Biochemist: The target is a DUF6916 domain-containing protein from Sphingomonas, possibly just one domain of it: MLETLTHESFEPLVGTGFAIEVDGHEDVLTLSEVRVGKPIEGFRVPFSLTFNGARTDALFHSQTLSVRHDTLGELAFMISPLTRNADGTFQYQAVFN

The starting binder is a nanobody: QVQLQESGGGLVQAGGSLRLSCAASGSISDVYDMGWYRQAPGKEREFVAGITFFGTTDYADSVKGRFTISRDNAKNTVYLQMNSLKPEDTAVYYCAVRQWDEYPGIYLLNEDDVYWGQGTQVTVSS

A model of the two together, with the target as the first chain:
């Protein structure tokens, strides 16, 4: 499932929300950027996704999260906190190799 | 339990500089923000500068461009470099730490989980 997704699967979804939940605490991660890495013959093109959360009072640890998206359905991938935004929300990254 | 120890205060002439330090010890969370507040005689304690665990800084308007906050996470220490000091900067300076509560998979902000240092006097003479 995840091994069949490419950066092209996510590029049209910039601006859309990915719902997450951990231990009864919810957030919506809005996809803000798809960054494409250097192609290597024989391998999927690496890419990373940058998300902005909506909460200012909750910071999710680095972990594999189940996410729900209206177009992609239910997925699971590794998400890590990257920084805190000026409005107090948090930025997260997922990396696909 | 978190203990905070400020140092670096003293008497300095207007236009001078001081560097305050605050070392945190005890049971410190991996995720915590640090800051400096000050209180002049007969006045309310006021925010001076803050720095998040990601390194994002914020300053009171009265000190912007003159004061710089920084942190050394390996030493659990926050610094306040105070340049171009003015007599109105005279106050007791307090270090503060706000910890985020850690749970499985998540850190949650608890605004009541704040620790204060004992304060260090800064006196700026004309």
């Amino acid at each position: 499932m995840l091994e069949t997704l490419t950066h092209e699967s996510f590029e049209p979804l910039v601006g859309t929300g990915f719902a997450i939940e951990v231990d009864g605490h919810e957030d919506v991660l809005t996809l803000s950027e798809v960054r494409v890495g250097k192609p290597i013959e024989g391998f999927r093109v690496p890419f990373s996704l940058t998300f902005n959360g909506a909460r200012t009072d909750a910071l999710f640890h680095s972990q594999t999260l189940s996410v729900r998206h209206d177009t992609l359905g239910e997925l699971a991938f590794m998400i890590s906190p990257l920084t805190r935004n000026a409005d107090g929300t948090f930025q997260y990254q997922a990396v696909f190799n | 339990q978190v203990q905070l120890q400020e140092s670096g205060g003293g008497l300095v002439q207007a236009g001078g500089s001081l560097r305050l330090s605050c070392a945190a010890s005890g049971s410190i969370s991996d995720v915590y923000d640090m800051g400096w507040y000050r209180q002049a005689p007969g006045k309310e304690r006021e925010f001076v500068a803050g720095i998040t665990f990601f390194g994002t800084t914020d300053y009171a308007d009265s000190v912007k461009g003159r004061f710089t906050i920084s942190r050394d996470n390996a030493k659990n220490t926050v610094y306040l470099q105070m340049n171009s000091l003015k007599p109105e900067d005279t106050a007791v300076y307090y270090c503060a730490v706000r910890q985020w509560d850690e749970y499985p998979g998540i850190y949650l902000l608890n605004e009541d989980d704040v620790y204060w240092g004992q304060g260090t006097q800064v006196t700026v003479s004309s």

How does it sit on the target?

Structural biologist: The structures are computed, and every effect reflects how a prediction rates the interface, with nothing measured. Numbering runs sequentially along each chain, without an antibody scheme.

The binder's CDR3 lies along a target strand, with G105, Y107 and L109 making backbone-to-backbone hydrogen bonds to target H61, L59 and D57. Binder F54 in CDR2 and W100 in CDR3 both lean on target F90. In CDR1, D33 forms a salt bridge with target R84, which also has the like charge of binder R98 nearby. This design is the current lead until a variant improves on it, and only then are mutations carried forward.

Biochemist: What does W100F+G105S do?

Structural biologist: W100 rests against target D57, A58 and F90, while G105 bonds through its backbone to target H61 and Q63. The predicted effect is neutral. F100 trades target A58 for R84, and S105 keeps the backbone bonds while touching target V22 and hydrogen bonding to D23. Binder Y103 gains a bond to target H61, but binder L108 leaves target H25, so gains and losses may cancel.

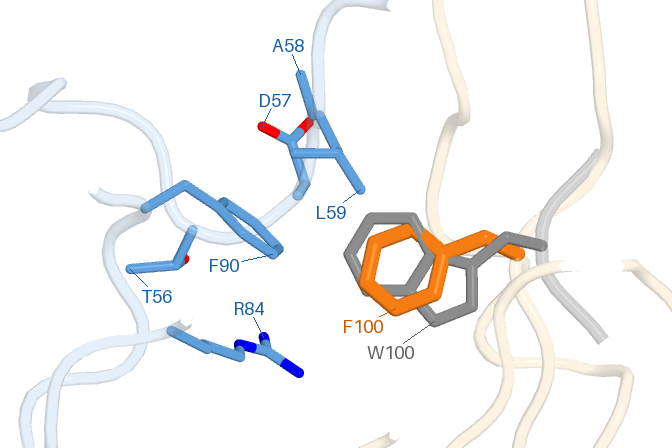
W100F near target D57, A58, R84 and F90, with the old side chain gray, the new one orange and target residues blue. Here and below, any dashes link polar atoms that lie close in one sampled model; only those that persist from model to model count as bonds in the text.

Biochemist: And G105S+I106V?

Structural biologist: G105 bonds to target H61 and Q63, and I106 sits against target H25, A58 and F60. The modelled interaction is about as strong as before. Serine again reaches target V22 and D23, and valine adds target L59 to isoleucine's partners. Both seem tolerated, though the extra contacts bring no clear benefit.

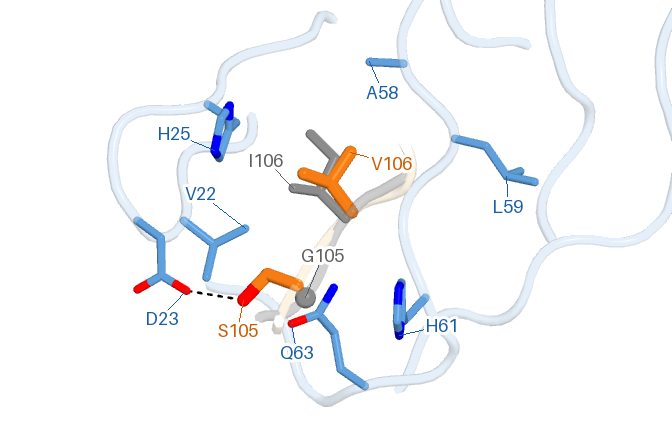
G105S and I106V beside target V22, D23, H25 and L59.

Biochemist: How does T56H+W100T fare?

Structural biologist: Binder T56 only grazes target R84, whereas W100 covers target D57, A58 and F90. This variant is expected to be a much weaker binder, and it has no reliable placement. Threonine probably cannot replace a broad aromatic ring, although the histidine could also be responsible.

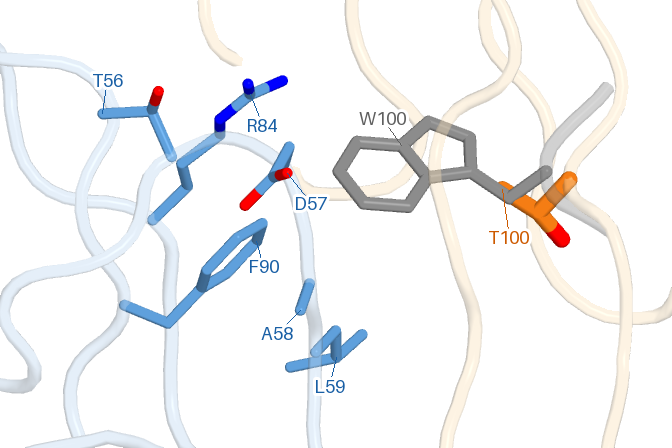
W100T with target D57, A58, L59 and F90.

Biochemist: What about T56N+L109T?

Structural biologist: Binder T56 brushes target R84, and L109 lies against target D57, bonded backbone to backbone. The predicted effect is positive, and this becomes the current lead. N56 hydrogen bonds to target T83, while T109 preserves leucine's contacts. The new bond may help, as may a small polar side chain beside an aspartate.

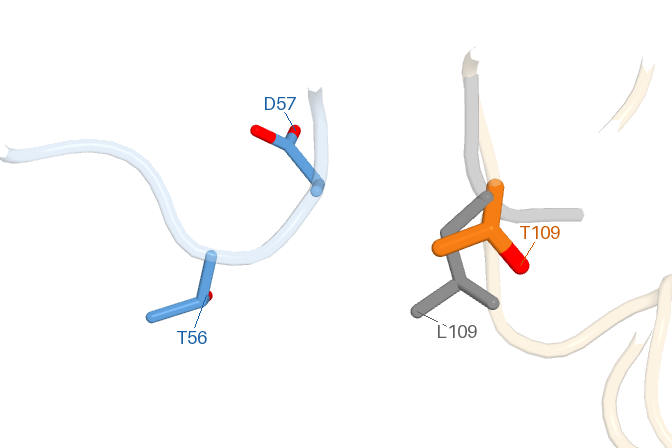
L109T next to target T56 and D57.

Biochemist: What happens with F54L+T109L?

Structural biologist: In the current lead, F54 nestles against target L82, T83 and F90, and T109 holds target D57. The modelled interaction gets weaker. L54 loses target L82, the restored L109 has the same contacts as threonine, and binder R98 comes close to target R84 again. Leucine may fill the ring's site less well, but the reversion could also contribute.

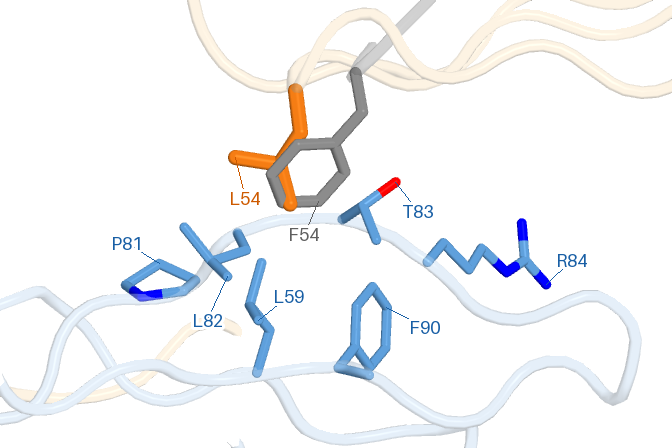
F54L among target L82, T83, R84 and F90.

Biochemist: What does G105S+I106V do on this lead?

Structural biologist: G105 still bonds to target H61 and Q63, and I106 meets target H25, A58 and F60. Predicted binding is essentially unchanged, so the pair is left out. S105 adds target V22 and D23, V106 adds target L59, and the backbones of V106 and Y103 bond to target H61. More contacts need not mean a better interface, perhaps because polar groups give up water to make them.

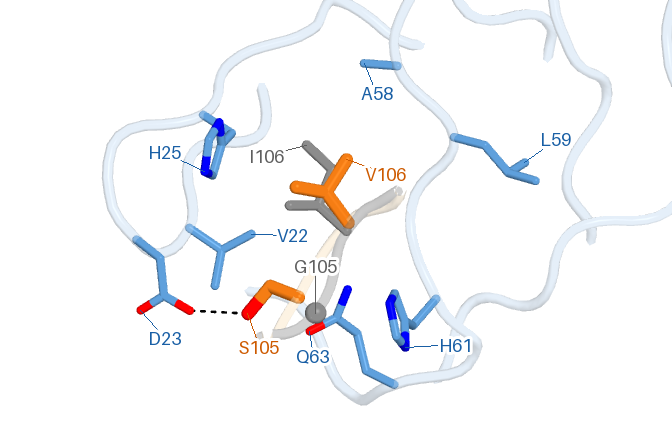
G105S and I106V with target D23, L59, H61 and Q63.

Biochemist: And D33V+F54Y?

Structural biologist: D33 makes the salt bridge to target R84, and F54 contacts target L82, T83 and F90. The predicted effect is strongly negative. V33 hardly reaches target R84, Y54 shifts to target P81, and N56 loses its bond to target T83. Removing the charge pair plausibly unsettles this side of the interface, though the added hydroxyl may share the blame.

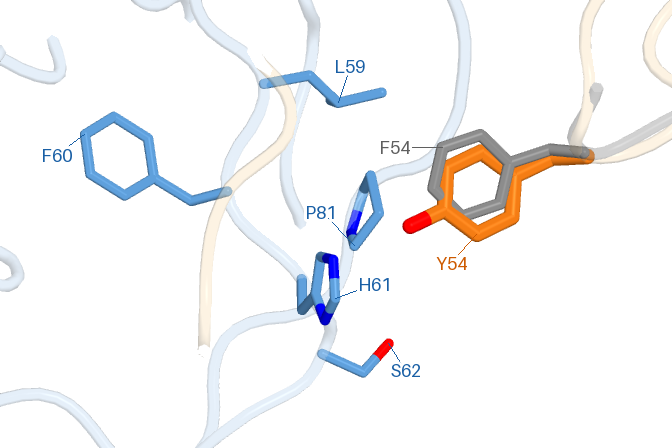
F54Y near target L59 and P81, with the old binder laid onto the new pose.

Biochemist: How about D33N+F54I+G105D?

Structural biologist: D33 pairs with target R84, F54 lies on the patch around target F90, and G105 bonds to target H61 and Q63. The modelled interaction gets far weaker. No dependable structure emerges, so I can only suggest causes: a lost charge, a lost ring, and a new carboxylate that could repel target D23.

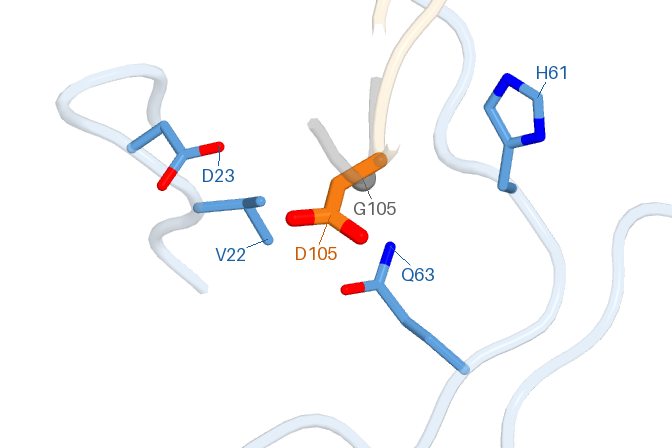
G105D beside target V22, D23, H61 and Q63.

Biochemist: What comes of P104N+L108N?

Structural biologist: P104 skims target V22, and L108 rests on target H25 and A58. The variant is expected to be a far weaker binder, and its position on the target is uncertain. Proline may hold the loop in shape, while leucine offers a nonpolar surface that asparagine lacks. Either loss could matter.

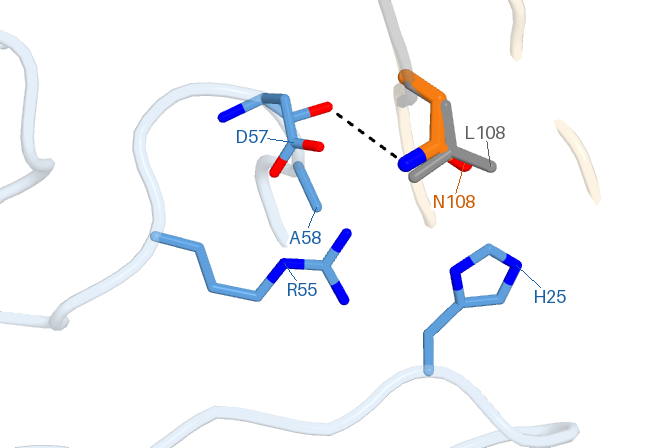
L108N near target H25, R55, D57 and A58.

Biochemist: And P104R+G105S?

Structural biologist: P104 has that faint contact with target V22, and G105 its bonds to target H61 and Q63. Here the predicted effect is negative. R104 forms a salt bridge with target D23, but S105 lacks the contacts to target V22 and D23 that it makes in other variants. Arginine may compete for the aspartate, or losing proline may loosen the loop.

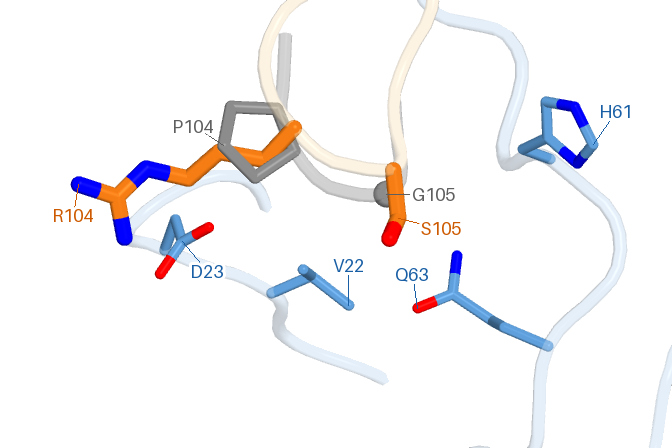
P104R and G105S with target V22, D23, H61 and Q63.

Biochemist: What does F53V+F54Y give?

Structural biologist: F53 leans on target L59, and F54 on target L82, T83 and F90. A weaker binder is expected. V53 has no consistent contact, while Y54 keeps the old partners and adds target L59. Since tyrosine seems to fit here, losing the neighbouring ring is a plausible cause, though burying a hydroxyl may also cost something.

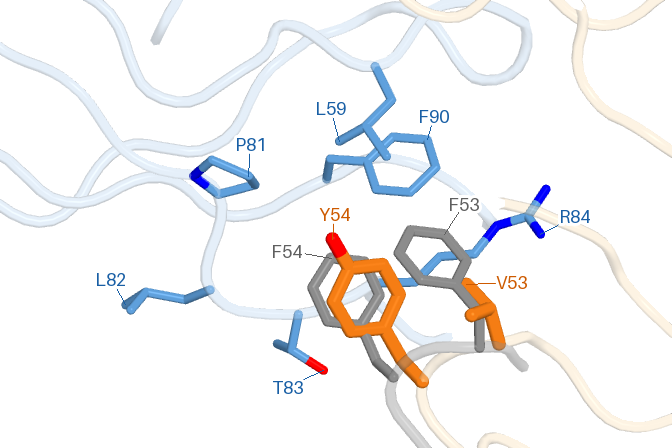
F53V and F54Y by target L59, L82, T83 and F90.

Biochemist: How does F54L+N56D compare?

Structural biologist: F54 covers target L82, T83 and F90, and N56 hydrogen bonds to target T83. The modelled interaction gets weaker. D56 retains that bond, but L54 merely brushes target L59, and binder R98 approaches target R84. Both variants carrying F54L lose packing there, which suggests a preference for the flat ring, although neither isolates it.

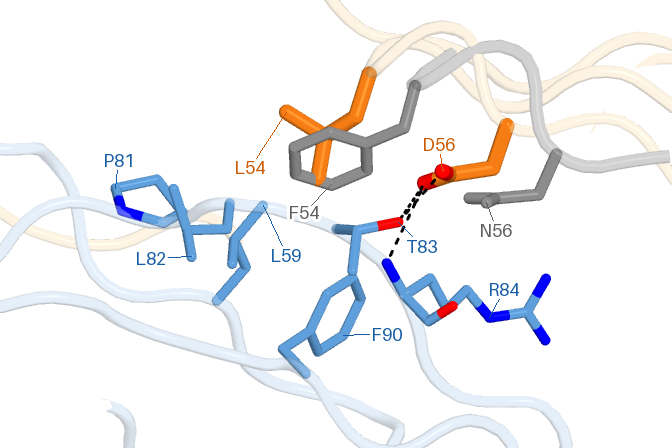
F54L and N56D among target L59, T83, R84 and F90.

Biochemist: And T52D+L108I?

Structural biologist: T52 lies against target R84, and L108 against target H25 and A58. This is expected to be a stronger binder, so both mutations join T56N+L109T in the current lead. D52 only grazes target R84, and I108 keeps leucine's partners, so these contacts don't explain the gain. Extra negative charge near the arginine, or isoleucine's liking for an extended backbone, might contribute.

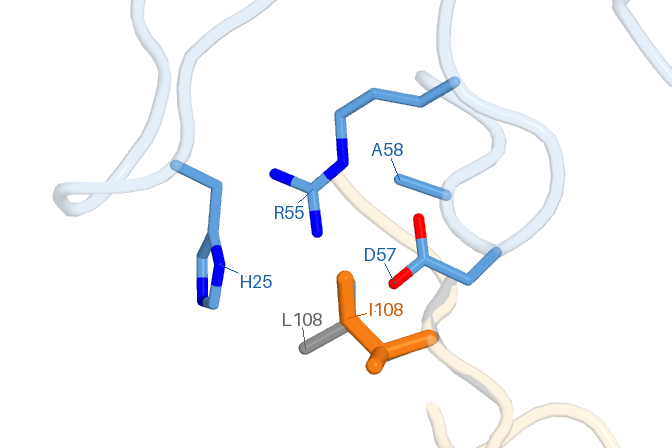
L108I near target H25, R55, D57 and A58.

Biochemist: What about W100F+E102R?

Structural biologist: W100 now spans target D57, A58, L59 and F90, and E102 touches target H61. The modelled interaction holds about level, and the lead stays. F100 retains only target F90, R102 scarcely meets target H61, and binder I108 loses target A58. A smaller aromatic ring may suffice, unless the arginine is offsetting a loss.

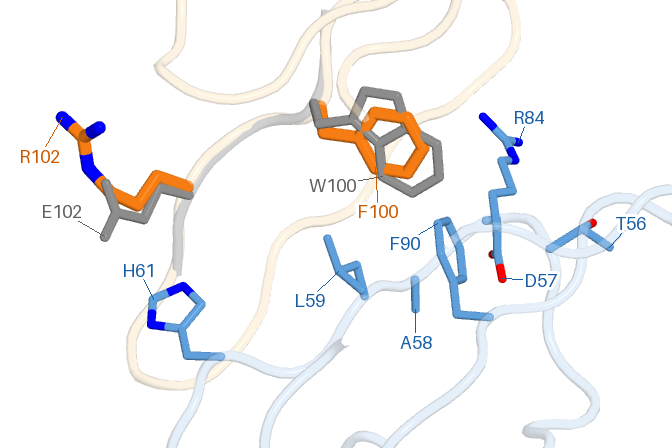
W100F and E102R with target D57, A58, H61 and F90.

Biochemist: What happens with D52E+Y107W?

Structural biologist: D52 sits at the fringe of target R84. Y107 rests on target L59 and H61 and bonds to the backbone of that leucine. The predicted effect is large and negative. W107 keeps those contacts and E52 gains a salt bridge to target R84, but F54 loses that arginine and N56 loses its bond to target T83. The longer acid may disturb CDR2, or tryptophan may be too bulky.

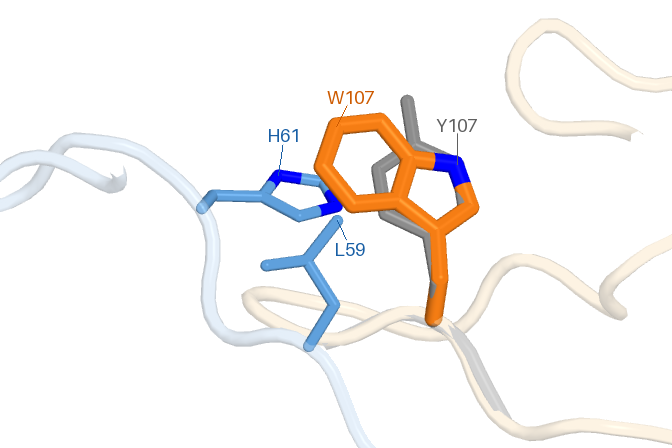
Y107W against target L59 and H61.

Biochemist: And E102S+I106Q+Y107W?

Structural biologist: E102 meets target H61, I106 covers target H25, A58 and F60, and Y107 lies on target L59 and H61. The variant is expected to be a weaker binder. S102 nearly loses target H61, and Q106 gives up target A58 while its backbone bonds to target H61. W107 again keeps tyrosine's contacts. Polar glutamine may suit this largely nonpolar spot poorly, but the three effects can't be separated.

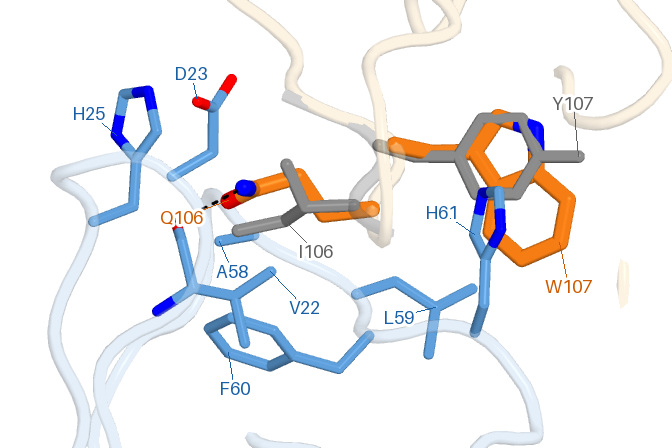
I106Q and Y107W beside target H25, A58, L59, F60 and H61.

Biochemist: How does F54V+I108K fare?

Structural biologist: In this lead F54 is surrounded by target L59, P81, L82, T83, R84 and F90, and I108 touches target H25 and A58. The modelled interaction gets much weaker. V54 keeps only a glancing contact with target R84, and N56 loses its bond to target T83. K108 retains its partners but brings positive charge near target R55. Lost packing and repulsion probably outweigh a new salt bridge from D52 to target R84.

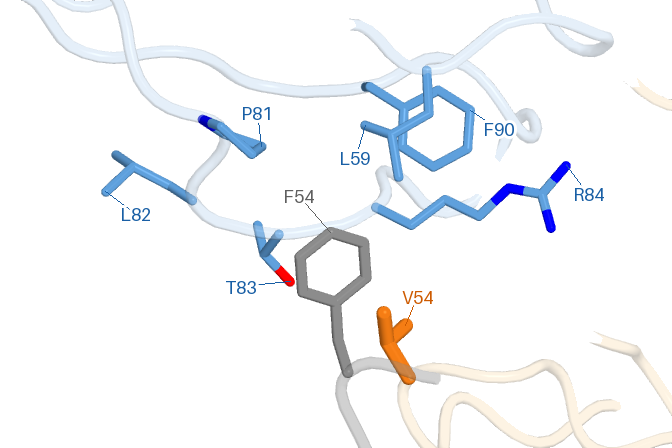
F54V among target L59, P81, L82, T83, R84 and F90.

Biochemist: What does D52E+N56R+Y103F do?

Structural biologist: N56 bonds to target T83, while D52 lightly touches target R84, and Y103 skims target D23 and H61. The predicted effect is strongly negative. E52 forms a salt bridge with target R84, but R56 puts a like charge beside that arginine and swaps target T83 for the backbone of target N85 and A86. F103 stays peripheral. Repulsion is a reasonable suspect, as is D52E, since both variants containing it do very poorly.

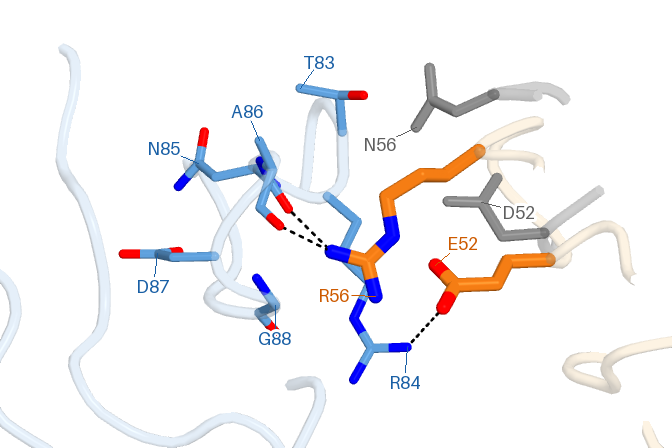
D52E and N56R near target T83, R84, N85 and A86.

Biochemist: And E102R+G105S+I106V?

Structural biologist: E102 touches target H61, G105 bonds to target H61 and Q63, and I106 rests on target H25, A58 and F60. The modelled interaction gets stronger, making this the current lead. R102 stays against target H61, S105 adds target V22 and a hydrogen bond to D23, and V106 adds target L59. The backbones of Y103, P104 and V106 all gain bonds to target H61. G105S+I106V is neutral on earlier leads, as is E102R alongside W100F, so the benefit may depend on the combination settling the loop.

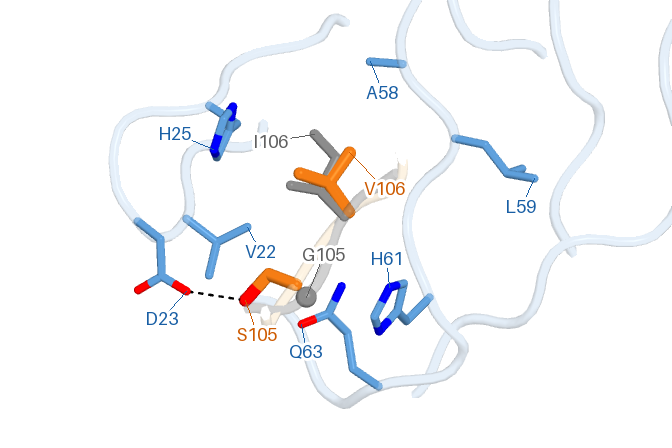
G105S and I106V among target V22, D23, L59 and H61.

Biochemist: Which design is best overall?

Structural biologist: That one, carrying T52D+T56N+E102R+G105S+I106V+L108I+L109T. Its interface is confidently predicted, and it is expected to be a much stronger binder than the starting design: QVQLQESGGGLVQAGGSLRLSCAASGSISDVYDMGWYRQAPGKEREFVAGIDFFGNTDYADSVKGRFTISRDNAKNTVYLQMNSLKPEDTAVYYCAVRQWDRYPSVYITNEDDVYWGQGTQVTVSS

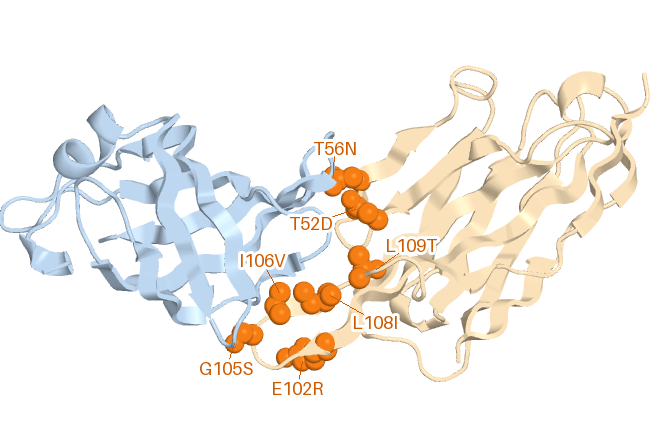
The whole final complex, with the target pale blue, the binder pale orange and side chains that differ from the start as orange spheres.

Biochemist: So what does this target want from a binder?

Structural biologist: The predictions favor a CDR3 whose backbone pairs with target H61, L59 and D57 through binder positions 105, 107 and 109, here serine, tyrosine and threonine. Between them, branched nonpolar side chains at 106 and 108 cover target H25 and A58. They also favor an aromatic ring at binder position 100, proline at 104, and R102 together with S105 and V106.

On the other side, they favor binder F54 against target L82, T83 and F90, with F53 retained beside it. Binder N56 supplies a hydrogen bond to target T83, and aspartates at binder positions 33 and 52 complement target R84.

Because the mutations come in groups, the warnings are inferences. The predictions discourage losing the rings at binder positions 54 and 100, neutralizing D33, making 106 or 108 polar, enlarging D52 or Y107, and adding positive charge beside target R84 or R55. A new salt bridge appears to be poor compensation when the surrounding packing or hydrogen bonds are lost.